Student: The site on pyrimidine/purine nucleoside phosphorylase poses a mixed problem. Its strands show greasy aromatic rings, positively charged lysines and exposed backbone side by side, so a binder must bury grease without stranding charge or polar groups. The binder is a nanobody, which reaches out with three loops, CDR1 to CDR3. Both chains are numbered sequentially from their first residue.
Target sequence: MLKHNTYFDGRVQSVGFERNGLKATVGVIEPGEYHFGTGAAERMTVTSGQLKVKQAGGNDWVTYPQGTSFEVAANSGFDVQAVGGPAAYLCEFLG
Starting nanobody: QVQLQESGGGLVQAGGSLRLSCAASGRTDGIYYVGWFRQAPGKEREFVAAIDLSVDLTNYADSVKGRFTISRDNAKNTVYLQMNSLKPEDTAVYYCAASRSYRGPTKYDYWGQGTQVTVSS

Here is the predicted structure of the unmutated complex.
């Protein structure tokens, strides 16, 4: 059964699934700024739009256009913005 | 507000098993990380296991890997800790804790009252 997840009063939503033994979510982020904490390490791939990301402990926002990826360490977090419109992503949990 | 209620603790002989339950009530939407912690007398509280409810991704302290299993029943808003092959050093008060996704597993906002597990030799 697919798992629907809702964050920030519906402004970020995702569906969780598993493929080839790897856990993942696909999601959409409305314009705004959000913080997410991580348990396992994650790889985030922008599938539509763009995301601005600031890693925990960092001072700089980095822009990731469609088709690009970034990783976030286990037991960490990141701030994320969807600017100029919604953005879509794939999040893979790295084992 | 979210309330957590642990159950399932008790006295068990070494080598035995117990299953702890953590039942969540109240505004449970948005709770995405649940963890178990334990505290033995005179020691600091230590991490035992956690589950990311978005994908059921689990994580364990090295001292319990292979012996303990965390799981959940989504329909009952309940997380379980199955403890097998118990040892006297597992004796502690076990606490359930929960976190919303934007807090991650590094900071837990809600804690249960604890349930005592005593493992006799």
């Amino acid at each position: 059964m697919l798992k629907h997840n809702t964050y920030f009063d519906g402004r970020v939503q995702s569906v969780g699934f598993e493929r080839n033994g790897l856990k993942a979510t696909v999601g959409v982020i409305e314009p705004g700024e959000y913080h997410f904490g991580t348990g396992a390490a994650e790889r985030m791939t922008v599938t539509s739009g763009q995301l601005k990301v600031k890693q925990a402990g960092g001072n700089d926002w980095v822009t990731y256009p469609q088709g690009t990826s970034f990783e976030v360490a286990a037991n960490s977090g990141f701030d994320v913005q969807a600017v100029g419109g919604p953005a879509a992503y794939l999040c893979e949990f790295l084992g | 507000q979210v309330q957590l209620q642990e159950s399932g603790g008790g006295l068990v002989q070494a080598g035995g098993s117990l299953r702890l339950s953590c039942a969540a009530s109240g505004r449970t939407d948005g709770i995405y990380y649940v963890g178990w912690f334990r505290q033995a007398p005179g020691k600091e509280r230590e991490f035992v296991a956690a589950i990311d409810l978005s994908v059921d991704l689990t994580n364990y302290a090295d001292s319990v890997k292979g012996r303990f299993t965390i799981s959940r029943d989504n329909a009952k808003n309940t997380v379980y800790l199955q403890m097998n092959s118990l040892k006297p050093e597992d004796t502690a008060v076990y606490y359930c804790a929960a976190s919303r996704s934007y807090r991650g597993p590094t900071k837990y906002d809600y804690w249960g009252q604890g349930t005592q597990v005593t493992v006799s030799s």

Tutor: Every structure and every outcome we discuss is computed; none is a laboratory measurement. In the starting model, the binder's Val55 and Leu57 in CDR2 cover the target's Lys23 and Phe93, and its Asp56 forms a salt bridge with the target's Lys3. From CDR3, Ser101 sits on the target's Tyr7 and Tyr102 on its Phe8. That is our first reference.

Student: Take a triple variant: Ser54 to Asn in CDR2, with Arg103 to Tyr and Thr106 to Ala in CDR3. What would you expect it to do to the strength of binding?

Tutor: Probably weaken it, so the reference stays. Ser54 has only light contacts around the target's Lys3, Asn5 and Tyr7, and Arg103 grazes Gly37. Thr106 rests on Asn75, and Ala would offer less surface there, which may contribute. The variant gets no reliable modelled placement, so the three changes can't be separated.

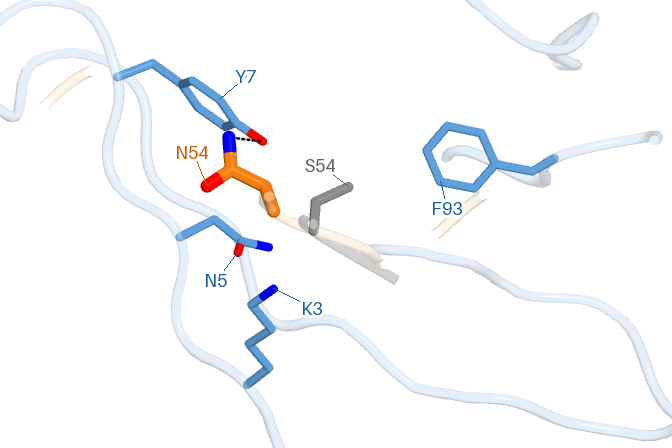
Ser54 to Asn, with the old side chain in gray, the new one in orange and the target's Lys3, Asn5, Tyr7 and Phe93 in blue. Throughout, dashed lines are the polar contacts of just the one model drawn; some don't hold up in repeat predictions, and the text doesn't count them.

Student: What is the expected binding outcome of Tyr33 to Ile, a single change in CDR1?

Tutor: Probably diminished binding; the reference is kept. The Tyr33 side chain hydrogen-bonds to the backbone of the target's Gly37. Ile has no polar group to replace that bond, which is a likely reason for the predicted loss.

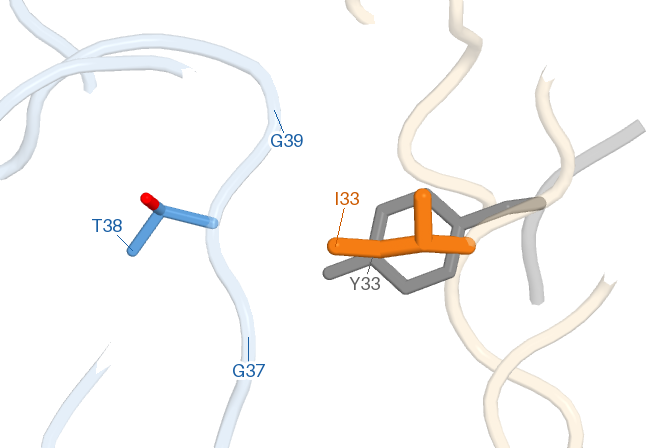
Tyr33 to Ile near the target's Gly37, Thr38 and Gly39.

Student: Can a variant with Ser54 to Asn, Leu57 to Val and Tyr102 to Leu out-bind the reference?

Tutor: No, it is predicted to fall short, and the reference stands. Leu57 packs against the target's Lys23 and Phe93, and Tyr102 against Phe8. Val and Leu are both smaller than what they replace, so lost packing is a plausible cause, but no single change can be blamed.

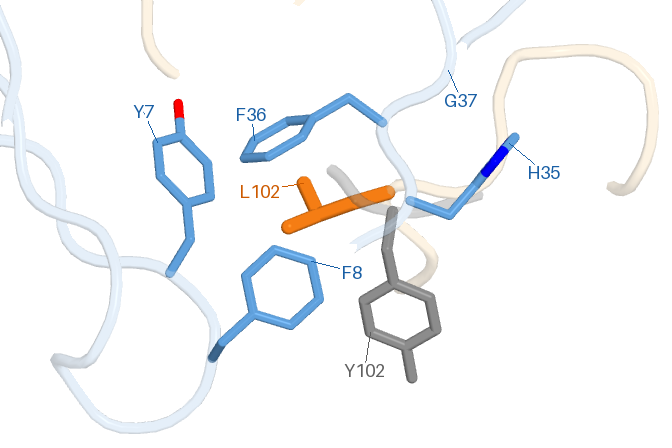
Tyr102 to Leu beside the target's Tyr7, Phe8, His35, Phe36 and Gly37.

Student: Now two neighbours in CDR3, Arg100 to Gly and Ser101 to Asp. What should they do to the strength of binding?

Tutor: Probably strengthen it, so this variant becomes the reference. Residue 100 has no steady target contact before or after. Asp101 keeps the packing on the target's Tyr7, adds Phe8, and its side chain hydrogen-bonds to Phe8's backbone. Tyr102 also gains His35, while Tyr32 loses its packing on Asn5 and Tyr33 its bond to Gly37. The new polar contact may outweigh those losses, though the two changes were made together.

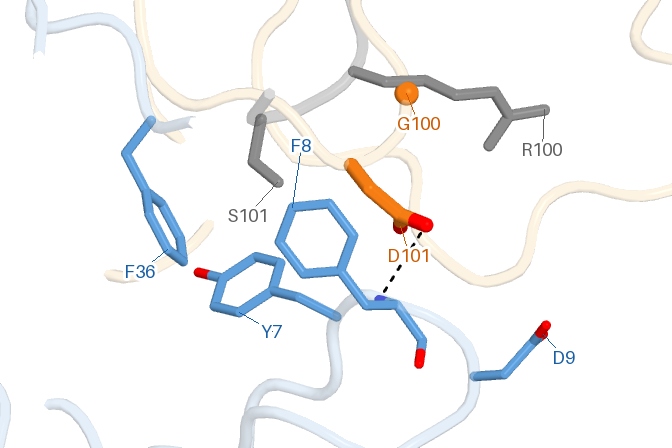
Ser101 to Asp and Arg100 to Gly near the target's Tyr7, Phe8, Asp9 and Phe36.

Student: What is the expected outcome of Val55 to Lys in CDR2 together with Asp101 to Gln in CDR3?

Tutor: Probably much diminished binding, so the reference is unchanged. Val55 packs on the target's Lys23 and Phe93, and its backbone hydrogen-bonds to Lys23. A Lys here would bring positive charge towards positive charge, a likely penalty. The change at Asp101, which holds Phe8's backbone, may also cost something.

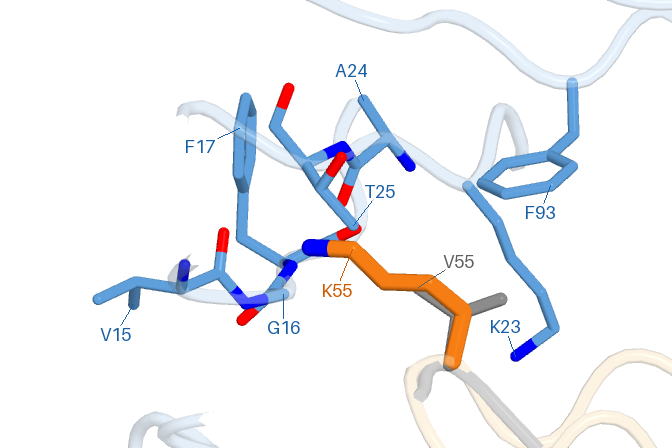
Val55 to Lys, laid onto the earlier design's pose, with the target's Val15, Gly16, Phe17, Lys23, Ala24, Thr25 and Phe93.

Student: Can Asp101 to Phe, on its own, out-bind the reference?

Tutor: No, the prediction has it falling short, and Asp101 stays. Phe could still offer surface to the target's Tyr7 and Phe8, but it can't make the side-chain hydrogen bond to Phe8's backbone. That missing bond is the simplest inference.

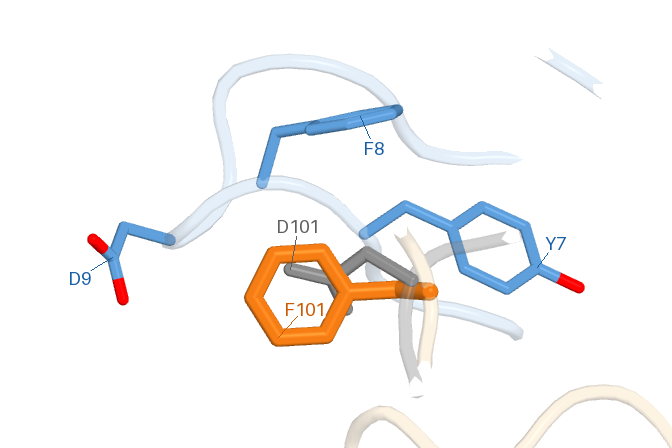
Asp101 to Phe beside the target's Tyr7, Phe8 and Asp9.

Student: Ser54 to Gln lengthens a polar side chain in CDR2. What would you expect it to do to binding?

Tutor: Probably nothing much; it is predicted to be about level, and the reference keeps Ser54. Ser54's backbone hydrogen bond to the target's Asn5 gives way to Gln packing on Asn5 and Tyr7. One kind of contact seems to pay for the other.

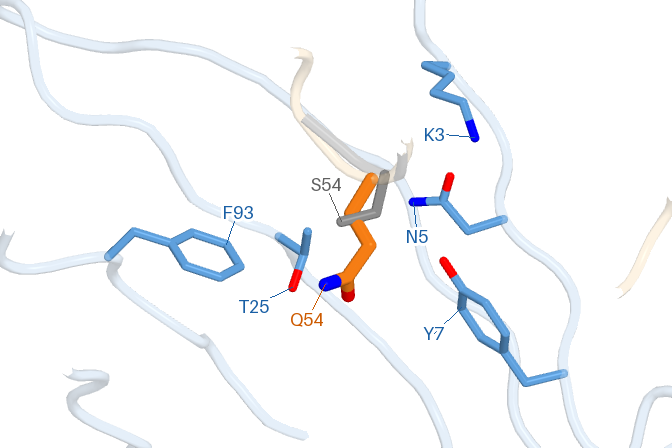
Ser54 to Gln among the target's Lys3, Asn5, Tyr7, Thr25 and Phe93.

Student: What is the expected outcome of Val55 to Trp, tested alone?

Tutor: Probably far weaker binding, and Val55 remains. It is already in close contact with the target's Lys23 and Phe93. Trp is greasy too, so grease alone isn't enough; its much larger size probably doesn't fit.

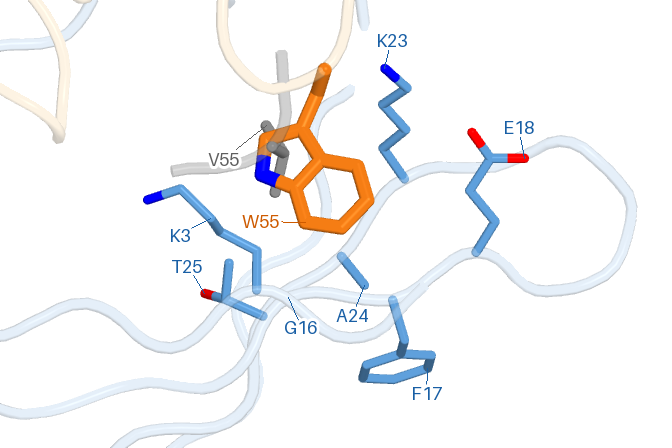
Val55 to Trp near the target's Lys3, Gly16, Phe17, Glu18, Lys23, Ala24 and Thr25.

Student: Can the variant with Leu53 to Val in CDR2 and Asp101 to Met in CDR3 out-bind the reference?

Tutor: No, it is expected to fall short, so neither change is carried forward. Met, like Phe, lacks the polar group that lets Asp101 bond to Phe8's backbone. Leu53 meets the target's Lys3 through its own backbone, so the contacts don't show what Val would cost.

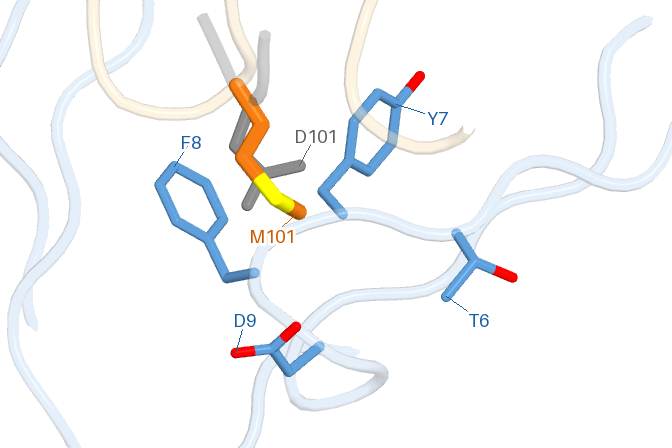
Asp101 to Met beside the target's Thr6, Tyr7, Phe8 and Asp9.

Student: What would Leu57 to Arg in CDR2, paired with Thr106 to His in CDR3, do to the strength of binding?

Tutor: Probably weaken it by a wide margin; the reference holds. Leu57 covers the target's Lys23 and Phe93, and Arg would set a like charge near Lys23. Thr106, now resting on Ser76, changes too, so the blame can't be assigned with certainty.

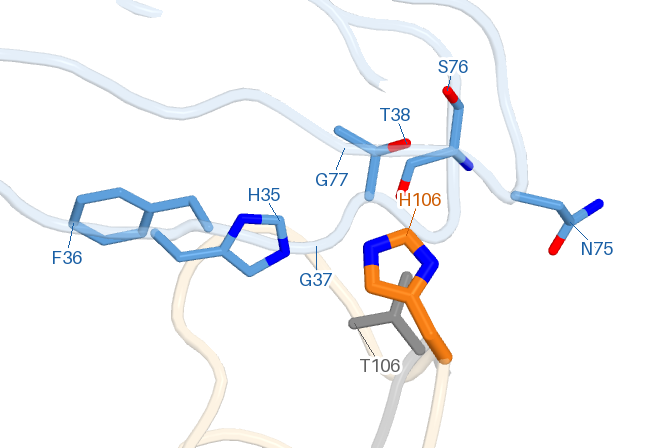
Thr106 to His, laid onto the earlier design's pose, with the target's His35, Phe36, Gly37, Thr38, Asn75, Ser76 and Gly77.

Student: What is the expected outcome of Leu53 to Gln with Arg103 to Leu?

Tutor: Probably greatly diminished binding, and the reference stays. In this reference Arg103 forms a salt bridge with the target's Glu42, besides backbone hydrogen bonds with Gly37 and Thr38. Leu carries no charge, so it would give up the salt bridge. What Gln53 contributes to the loss is unclear.

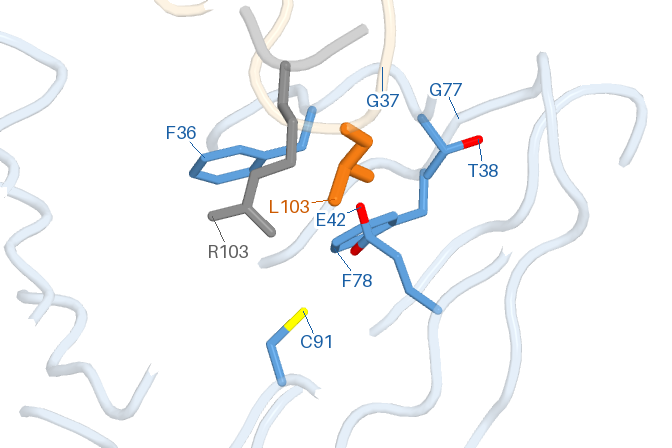
Arg103 to Leu, laid onto the earlier design's pose, with the target's Phe36, Gly37, Thr38, Glu42, Gly77, Phe78 and Cys91.

Student: Can Asp56 to Gln, Leu57 to Asp and Tyr102 to Leu together out-bind the reference?

Tutor: No, the variant is predicted to fall far short, and the reference is retained. Asp57 would put a negative charge near the target's Lys23, which sounds helpful, but it would also give up Leu57's greasy cover on Phe93. That may matter more. Asp56 only grazes Lys23, and Tyr102 packs on His35; their shares are unknown.

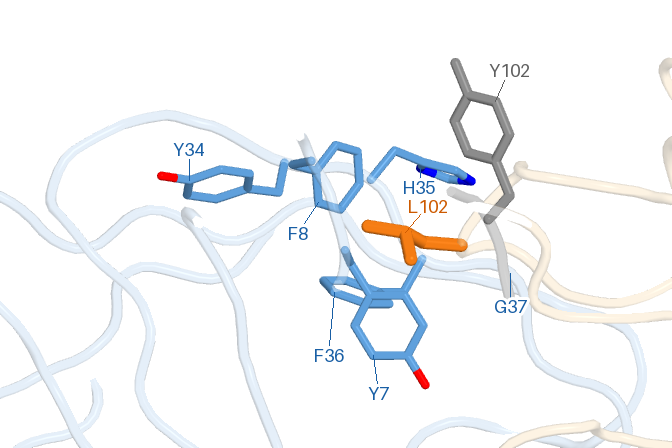
Tyr102 to Leu, laid onto the earlier design's pose, with the target's Tyr7, Phe8, Tyr34, His35, Phe36 and Gly37.

Student: Consider Tyr102 to Asn alone, a much smaller and more polar side chain in CDR3. What would it do to binding?

Tutor: Probably strengthen it, so Asn102 enters the reference. Tyr102's packing on the target's His35 is replaced by only light contact with Phe8 and Asp9, while the binder's Tyr32 regains its packing on Asn5. These contacts don't fully explain the gain.

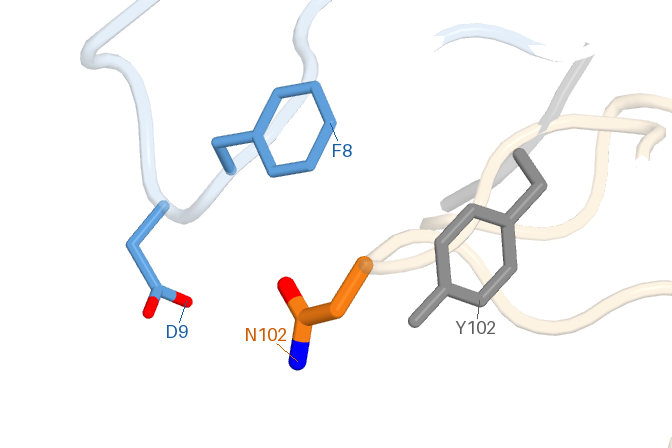
Tyr102 to Asn near the target's Phe8 and Asp9, with the old binder laid onto the new pose.

Student: What is the expected outcome of Val34 to Met in CDR1 with Ser54 to Gln in CDR2?

Tutor: Probably improved binding, and both changes join the reference. Residue 34 has no steady target contact either way. Gln54 packs on the target's Asn5 and Tyr7 and hydrogen-bonds to Tyr7, which its polar side chain suits. Arg103 also gains contacts with Phe8 and Gly37. Gln54 looked neutral earlier, but residue 102 has changed since, so we can't simply credit Met34.

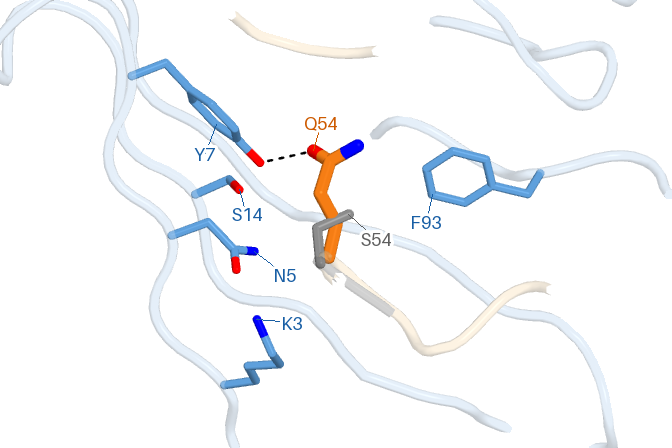
Ser54 to Gln among the target's Lys3, Asn5, Tyr7, Ser14 and Phe93.

Student: Can a variant with Gly30 to Asn in CDR1, and Asn102 to Ile and Gly104 to Arg in CDR3, out-bind the reference?

Tutor: Yes, it is predicted to, and it becomes the reference. Ile102 packs on the target's Tyr7, Phe8 and Phe36, where Asn102 had only Phe8; a greasy side chain suits those rings. Its backbone also pairs with Gly37's. Asn30 and Arg104 make no steady contact, and Tyr32 loses Asn5 again. Ile102 is the likeliest contributor, but it wasn't tested alone.

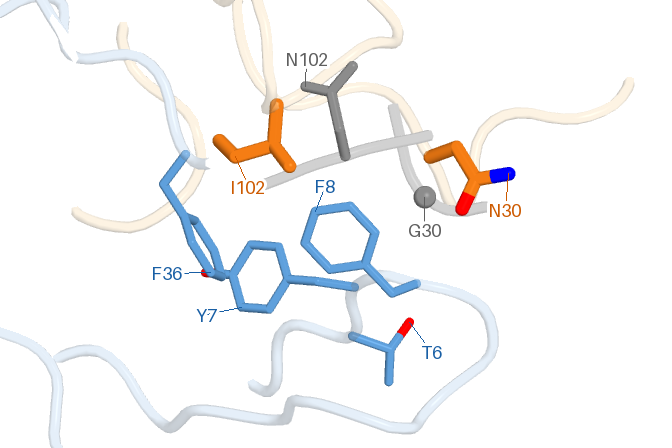
Asn102 to Ile and Gly30 to Asn near the target's Thr6, Tyr7, Phe8 and Phe36.

Student: What would Tyr33 to Phe, Gln54 to Met and Asp56 to Lys do to the strength of binding?

Tutor: Probably weaken it severely, so the reference is unchanged. Met54 can't replace Gln54's hydrogen bond to the target's Tyr7, a plausible part of the loss. Tyr33 and Asp56 make only light contacts here, with Gly39 and Ala40 and with Lys23, and the three effects can't be separated.

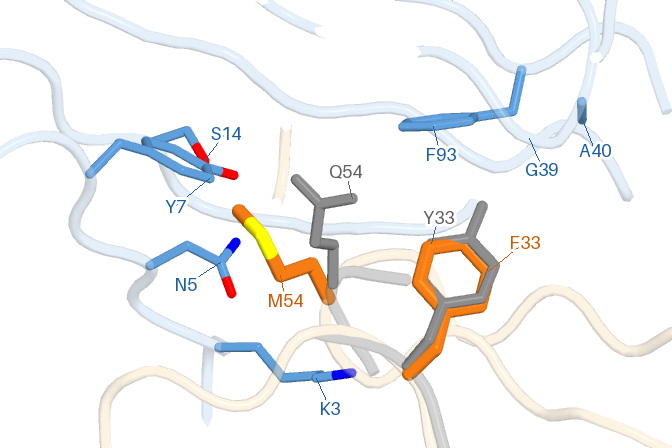
Gln54 to Met and Tyr33 to Phe, laid onto the earlier design's pose, with the target's Lys3, Asn5, Tyr7, Ser14, Gly39, Ala40 and Phe93.

Student: Which design is the best overall, then?

Tutor: The one carrying Asn30, Met34, Gln54, Gly100, Asp101, Ile102 and Arg104. It is predicted to bind far better than the start, though its modelled interface is only moderately confident.
Best design: QVQLQESGGGLVQAGGSLRLSCAASGRTDNIYYMGWFRQAPGKEREFVAAIDLQVDLTNYADSVKGRFTISRDNAKNTVYLQMNSLKPEDTAVYYCAASGDIRRPTKYDYWGQGTQVTVSS

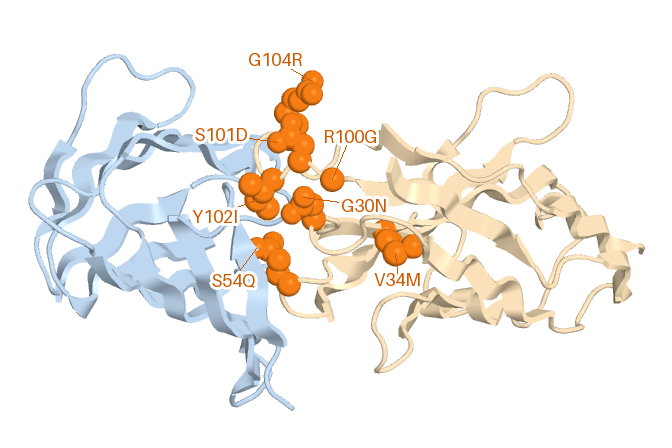
The whole final complex, with the target in pale blue, the binder in pale orange and the side chains that differ from the start as orange spheres.

Student: What does this target want from a binder?

Tutor: The predictions favor a compact, greasy patch in CDR2 over the target's Lys23 and Phe93. Val55 is the firmest case: Trp alone is predicted to be far worse, and Lys fares badly in company. Leu57 looks similar, since Val, Arg and Asp all accompany losses, but never alone.

Beside that patch, residue 54 should be polar and long enough to reach Tyr7. Gln does this; Asn and Met appear only in losing combinations. In CDR3, Asp101 is favored for its bond to Phe8's backbone, and Phe there is predicted to be worse by itself. Residue 102 doesn't need an aromatic ring: Asn alone improves on Tyr, and Ile then comes with a further gain. Leu's two losses there both included changes at Leu57, so they say little about Leu itself.

Keep Tyr33, because Ile alone is predicted to hurt. Keeping Leu53 and Arg103 is the cautious choice, though their replacements were never isolated. Above all, avoid adding positive charge near Lys3 and Lys23, oversized side chains at 55, and greasy replacements for Asp101.